The target was a bacterial type II toxin-antitoxin system RelE/ParE family toxin.

Target sequence: MRIFKTKWFAREASSHGISDDELYQAIQSALQGKVVDLGGGVYKKRLNKNRDRAIILTKSAGYWFYTFLYAKQDMANINHRELMGFRELAKHYANLSEEKTTVLVKSKELVEIYDDSKK

Starting nanobody, numbered sequentially along the chain: EVQLVESGGGVVQPGGSLRLSCAASGFILIASDMSWVRQAPGKGPEWVSSIRMIAGTTMYADSVKGRFTISRDNSKNTLYLQMNSLRPEDTALYYCAKDEDGDGNWYRSSQGTLVTVSS

Co-folded model of the target and the binder:
């Protein structure tokens, strides 16, 4: 299992005080069904003691990408245009080769926070 | 590494049309705020148009509204600027720009594509 965050998400998570360990634990709970499925490989997950919401994209059961973070007090849900955009991004991630994924990590557009091959 | 390569410039009559392209690599276009910026001879850079990451909301400078259209093709990782009803004052070097970290700094190539509008 591999877990990533976008450059933008990494900045927002830091400002909200959300650690990589919390991001890891949230994926474990999502695998147990504690997640809202928005369709098209797009999920919504509660974080930071239910103060925040993350938009998470999956390529397959083994790859997870944190892409957007918002506070519950600032908005109830992403709008339809945003959801369609996240579904399009999920298609893009689903088609990434391992080589192209490595390029995004090297350019720091993605940050890898978990790779179970390193345990 | 991030690379942006502009093309589609040329010489055109007043009232004519051109379509500029910006091929992006090293990052995912839909996951970034993108802009077109132009620089006329002897002038400073001028913002032309932007497209927001994910939702794709567009914005335009007043001088180009109704004549120019920004768009993206996420499957080709390419940004476009459709320029219609061109005027001599649109003559400039056009380049695309990627927002770096949201503090007003923009990554751009050193090349751009030249648009000349003359009789």

Every structure, and every gain, loss or tie described here, was computed rather than measured.

## Candidate 1

In the Ile28Leu/Ile30Phe/Ile54Leu variant, the binder's predicted hold on the target was far weaker than in the starting design, the first incumbent. The three isoleucines had lain against helical target residues: Ile28 against Leu89, His92, Tyr93 and Leu104, Ile30 against Gly85, Glu88 and Leu89, and Ile54 against Glu82, Gly85 and Phe86. The variant could not be placed reliably. All three replacements were hydrophobic, which suggested that shape mattered at one or more of these sites.

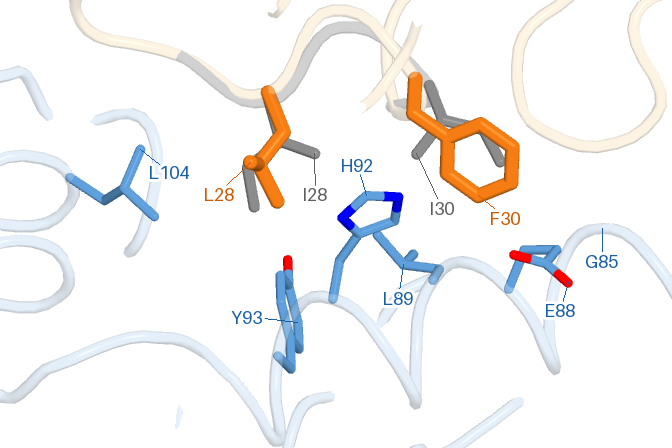
Ile28Leu and Ile30Phe near target Leu89, His92 and Tyr93, with old side chains gray, new ones orange and target residues blue. Only one of the repeated predictions is pictured each time, with dashes for its possible hydrogen bonds; only those that persist from model to model count as bonds in the text.

## Candidate 2

Relative to the incumbent, Met53Asp/Asp101Gly greatly weakened the modelled association. Met53 had rested on target Trp8, while Asp101 had formed a salt bridge with target Lys7 and a backbone hydrogen bond to target Arg11. No dependable complex emerged. A carboxylate beside an aromatic ring and a flexible glycine in place of an ion pair were both plausible liabilities.

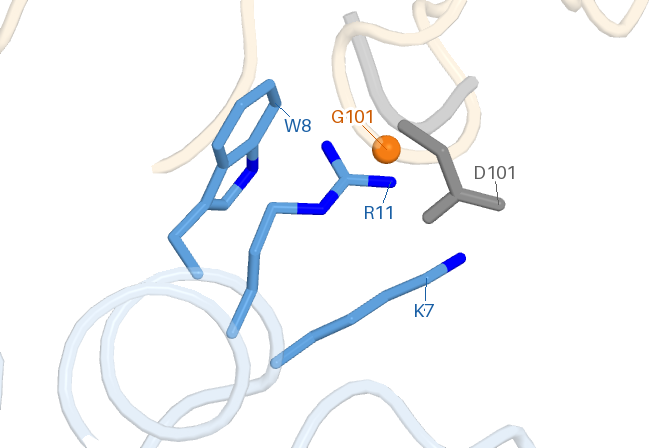
Asp101Gly beside target Lys7, Trp8 and Arg11.

## Candidate 3

The Gly26Thr/Phe27His/Ile30Thr change sharply decreased the binder's predicted affinity. Gly26 had made a backbone hydrogen bond to target Ser107, and Phe27 had leaned on target Glu109. The new arrangement was uncertain, but the more polar side chains at 27 and 30 may have offered too little nonpolar surface to bury.

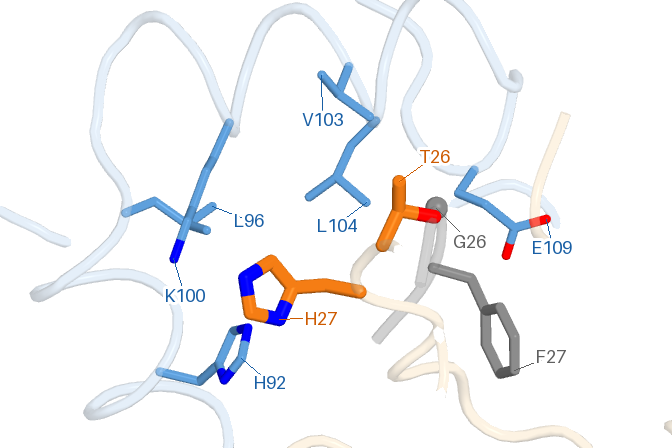
Phe27His and Gly26Thr, overlaid on the earlier complex, near target Val103, Leu104 and Glu109.

## Candidate 4

With Ile28Pro/Ser32Ala, the computed hold was weaker. Pro28 still met target Leu89 and His92 but no longer reached Tyr93 or Leu104, and Ala32 gave up the serine's glancing contact with target Glu109. The shorter reach of proline was a likely cost, although the two edits were not separated.

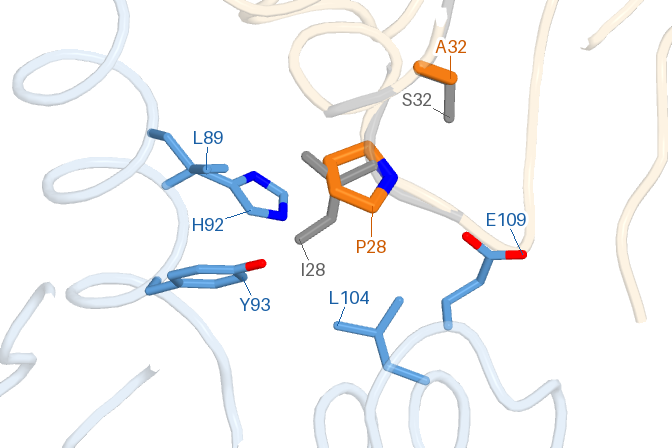
Ile28Pro and Ser32Ala with target Leu89, His92, Tyr93, Leu104 and Glu109.

## Candidate 5

Compared with the incumbent, Met53Leu/Thr57Asp/Asp101Glu weakened the predicted association. Asp57 gained a salt bridge with target Arg81, which the threonine had only grazed. However, Leu53 lost steady contact with target Trp8, and Glu101 kept the backbone bond to target Arg11 without the bridge to Lys7. The new ion pair apparently did not repay these losses.

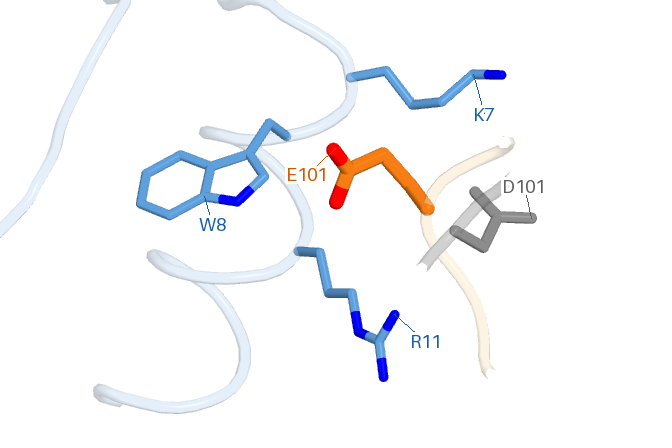
Asp101Glu near target Lys7, Trp8 and Arg11.

## Candidate 6

The Gly26Tyr/Gly56Asp/Lys98Asn change greatly decreased the expected affinity. Gly26 and Gly56 had made backbone hydrogen bonds to target Ser107 and Arg81, respectively, and Lys98 had paired with target Glu109 while lying near the like charge of target Lys7. The variant found no convincing fit. Glycine permits backbone angles that other residues resist, so loop strain may have compounded the removal of the salt bridge.

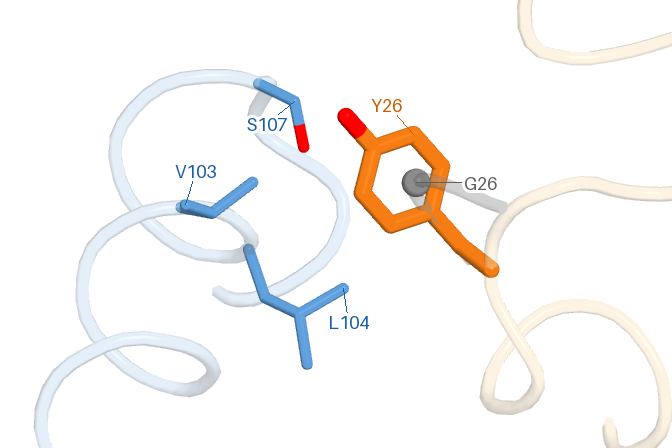
Gly26Tyr beside target Val103, Leu104 and Ser107.

## Candidate 7

In the Met53Val/Gly56Asn variant, the modelled hold was far weaker. The original residues had engaged target Trp8 and Arg81, but the new complex was too uncertain to interpret. A short, branched valine might have fallen short of the tryptophan, or a side chain at 56 might have distorted the loop.

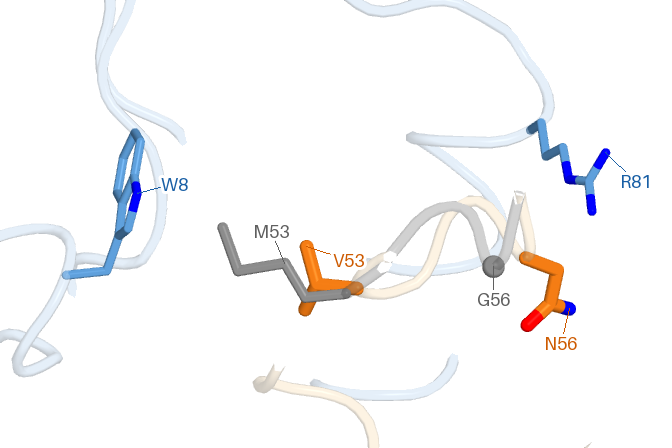
Met53Val and Gly56Asn, superimposed on the earlier complex, with target Trp8 and Arg81.

## Candidate 8

Relative to the incumbent, Ile28Leu/Thr57Asn strengthened the predicted association, and both edits were carried forward. Leucine branches farther from the backbone than isoleucine, and Leu28 settled against target Tyr93, whereas Ile28 had also met Leu89, His92 and Leu104. Asn57, like the threonine, only brushed target Arg81. These contacts did not explain the gain.

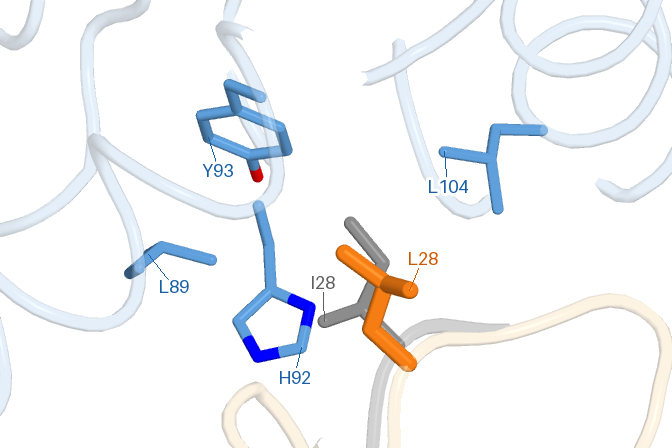
Ile28Leu among target Leu89, His92, Tyr93 and Leu104.

## Candidate 9

The Met53Arg/Ile54Val/Asp103Asn change increased the computed affinity, and all three edits entered the incumbent. Arg53 preserved the contact with target Trp8, whose aromatic ring can favorably meet a flat, cationic group. The smaller Val54 retained target Gly85 and Phe86 but released Glu82, and binder Ile30 gained contact with target His92. Asn103 merely skimmed target Arg11, where the aspartate had formed a salt bridge. Better packing may have outweighed that loss, though no single edit could be credited.

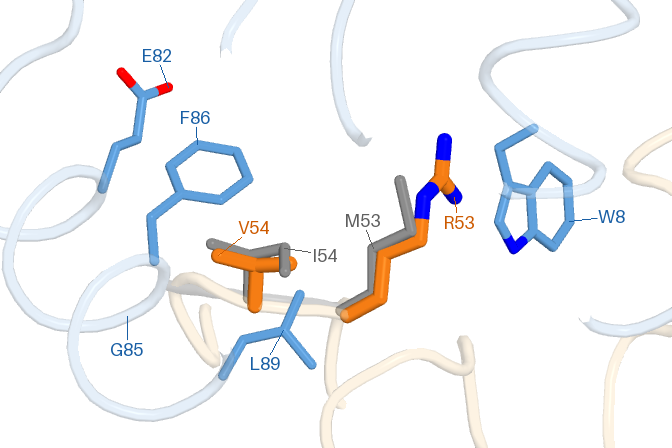
Ile54Val and Met53Arg with target Trp8, Glu82, Gly85 and Phe86.

## Candidate 10

With Arg53Val/Asn57Glu, the predicted hold was far weaker. Arg53 had covered target Trp8 and Asn57 had lightly touched target Arg81, but the variant had no trustworthy placement. Valine at 53 had now accompanied two large losses, consistent with a need for a longer side chain there.

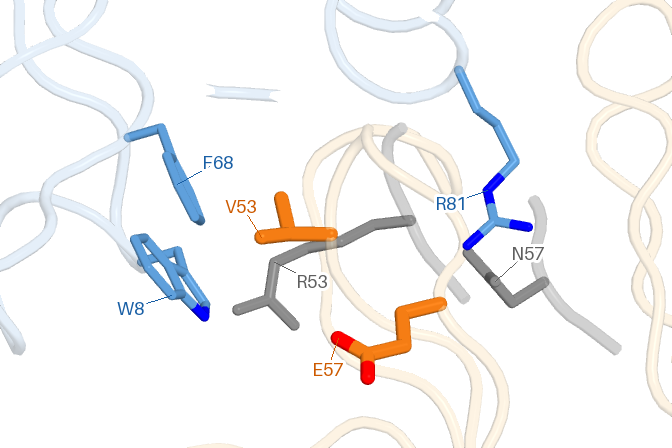
Arg53Val and Asn57Glu near target Trp8, Phe68 and Arg81.

## Candidate 11

Against the incumbent, Phe27Tyr/Ala55Tyr greatly weakened the modelled association. Phe27 had adjoined target Glu109, while Ala55 had nestled against target Arg81 and Glu82, with a backbone hydrogen bond to the arginine. The binding geometry became unclear, leaving either the added hydroxyl at 27 or the added ring at 55 as a possible cause.

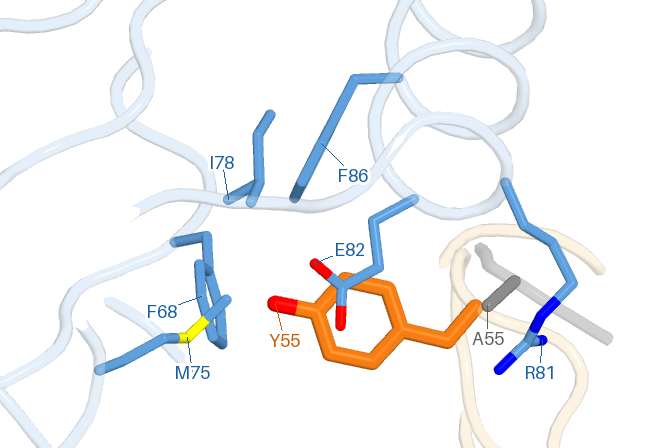
Ala55Tyr beside target Arg81, Glu82 and Phe86.

## Candidate 12

The Arg53Pro/Gly56Leu change steeply decreased the predicted affinity. It removed the side chain lying on target Trp8 and the glycine bonded to target Arg81, and no credible complex resulted. Both edits restricted backbone freedom in the same short loop, which may have prevented it from adopting its binding shape.

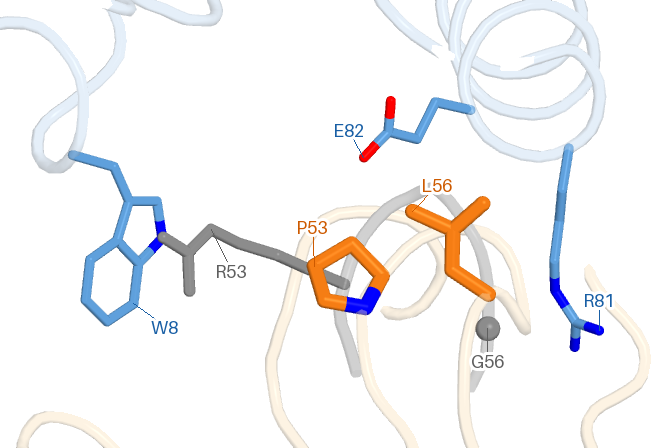
Gly56Leu and Arg53Pro, overlaid on the earlier complex, with target Trp8, Arg81 and Glu82.

## Candidate 13

In the Gly26Tyr/Ile30Leu variant, the computed hold was much weaker. Tyr26 kept the backbone bond to target Ser107 and added packing against target Val103. Leu30 retained target Glu88 and Leu89 but lost His92. Isoleucine may have suited this helical surface better, although such modest changes did not fully account for so large a drop.

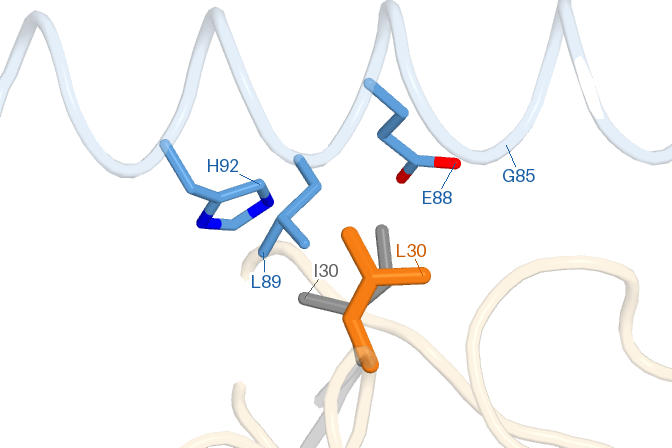
Ile30Leu against target Gly85, Glu88, Leu89 and His92.

## Candidate 14

Relative to the incumbent, Ala55Gly/Asn57Ser/Asn103Asp greatly weakened the expected association. Gly55 preserved the backbone bond to target Arg81 but, lacking a methyl group, lost the packing against Arg81 and Glu82. Positions 57 and 103 remained at the fringes of target Arg81 and Arg11, and the restored aspartate did not recover its salt bridge. The missing methyl was the most visible explanation, though an unproven one.

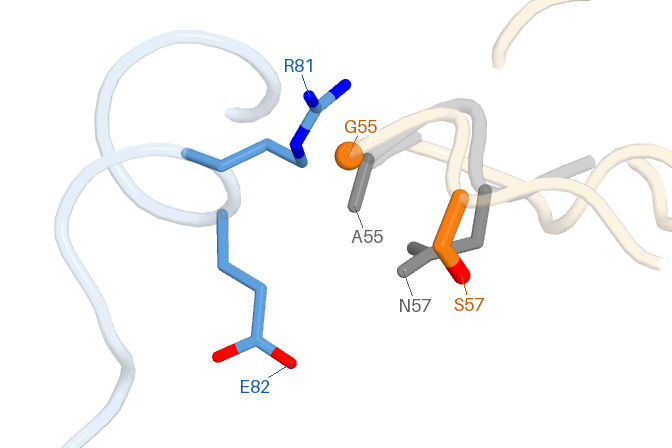
Ala55Gly and Asn57Ser beside target Arg81 and Glu82.

## Candidate 15

The Ala55Tyr/Asp99Glu change sharply decreased the modelled affinity. Tyr55 kept the backbone bond to target Arg81 and the contact with Glu82, but traded packing against Arg81 for Phe86. Glu99 stayed on target Trp8 and added a backbone bond to Lys7. Elsewhere, binder Gly26 lost its bond to target Ser107, and binder Glu100 its salt bridge with target Lys7, suggesting that the larger side chains had shifted the wider interface.

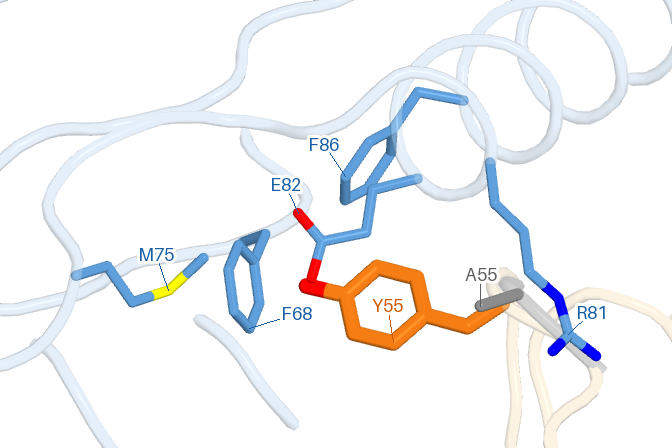
Ala55Tyr among target Phe68, Met75, Arg81, Glu82 and Phe86.

## Candidate 16

With Asp101Leu/Gly102Asn, the predicted hold was essentially unchanged, and the incumbent stood. Asp101 by then made only its backbone bond to target Arg11, which Leu101 preserved while adding packing against target Trp8 and Arg11. Position 102 stayed in marginal contact with both. The extra packing thus came with no evident net benefit.

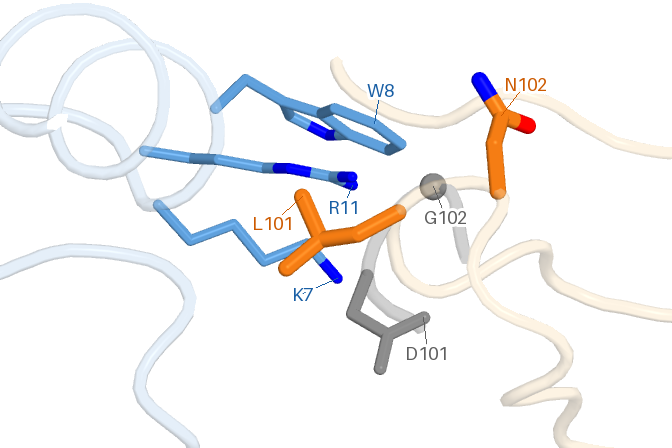
Asp101Leu and Gly102Asn near target Lys7, Trp8 and Arg11.

## Candidate 17

Within the binder, the Glu100Lys/Trp106Asn change increased the predicted affinity, and both edits were kept. Glu100 had formed a salt bridge and a backbone bond with target Lys7 but lay near the like charge of target Glu109. Lys100 made no lasting target contact, nor did either residue at 106. Binder Asp99 took over the bridge to Lys7, along with the proximity to Glu109, and binder Gly26 lost its bond to target Ser107. The contacts left the gain unexplained, although a less acidic loop may have helped.

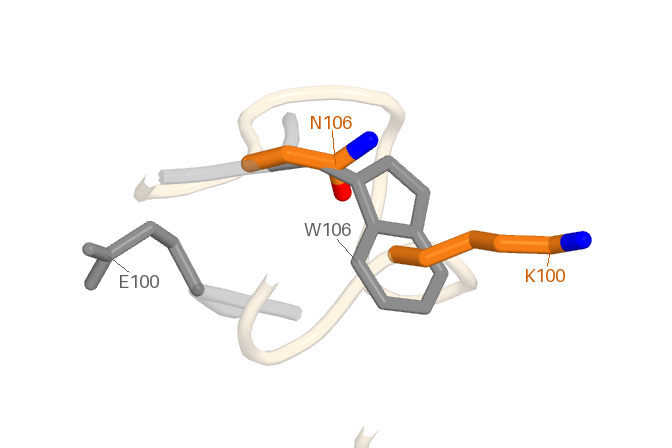
Glu100Lys and Trp106Asn, with the previous binder overlaid on the new complex and no target residue near enough to draw.

## Candidate 18

In the Gly26Ser/Leu28Thr/Ala55Glu variant, the computed hold was far weaker. Leu28 had lain against target Tyr93 and Leu104, whereas Thr28 instead touched and hydrogen-bonded to target His92. Binder Ile30 lost that histidine, and binder Asn74 lost its hydrogen bond to target Glu88. Ser26 remained peripheral, and Glu55 kept the alanine's packing while adding a backbone bond to target Arg81. The new polar bonds seemed a poor exchange for hydrophobic contact.

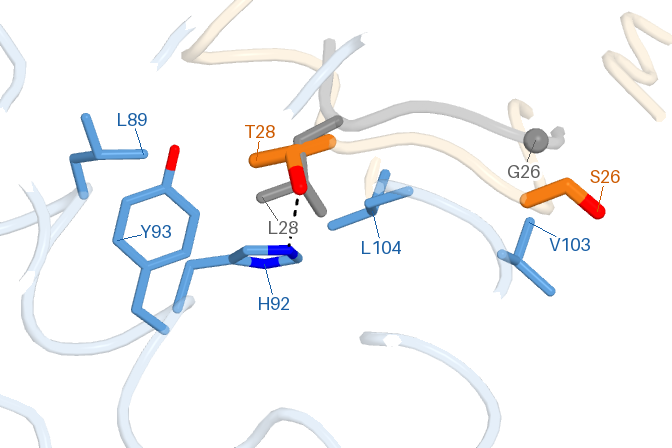
Leu28Thr and Gly26Ser near target His92, Tyr93, Val103 and Leu104.

## The resulting design

Candidate 17 was the best overall, with a confidently modelled interface and far stronger predicted binding than the start. It carried Ile28Leu/Met53Arg/Ile54Val/Thr57Asn/Glu100Lys/Asp103Asn/Trp106Asn.

Final sequence: EVQLVESGGGVVQPGGSLRLSCAASGFLLIASDMSWVRQAPGKGPEWVSSIRRVAGNTMYADSVKGRFTISRDNSKNTLYLQMNSLRPEDTALYYCAKDKDGNGNNYRSSQGTLVTVSS

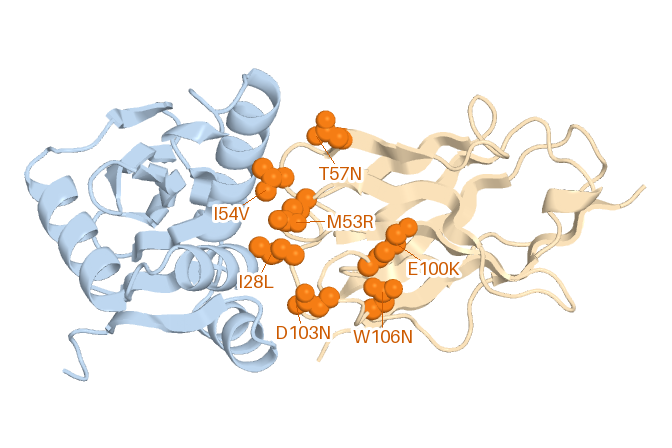
The final complex, with the target pale blue, the binder pale orange and side chains that differ from the start as orange spheres.

The predictions favored closely fitted aliphatic side chains along the target's helical face: Leu28 on target Tyr93 and Leu104, Ile30 on target Glu88, Leu89 and His92, Val54 on target Gly85 and Phe86, and the small Ala55 on target Arg81 and Glu82. They also favored a long side chain at 53, such as arginine, over target Trp8, which binder Ala31 engaged through a backbone hydrogen bond. Around this core, binder Phe27 and Lys98 met target Glu109 through packing and a salt bridge, binder Asp99 paired with target Lys7, and binder Asn74 hydrogen-bonded to target Glu88.

The predictions disfavored every candidate that replaced binder Gly26, Phe27, Ile30, Ala55 or Gly56, put proline or threonine at 28, or put aspartate, leucine, valine or proline at 53. Because edits always came in groups, these were patterns across candidates rather than isolated effects. Taken together, they favored preserving the loop glycines and the hydrophobic fit over adding bulk or polar bonds at their expense.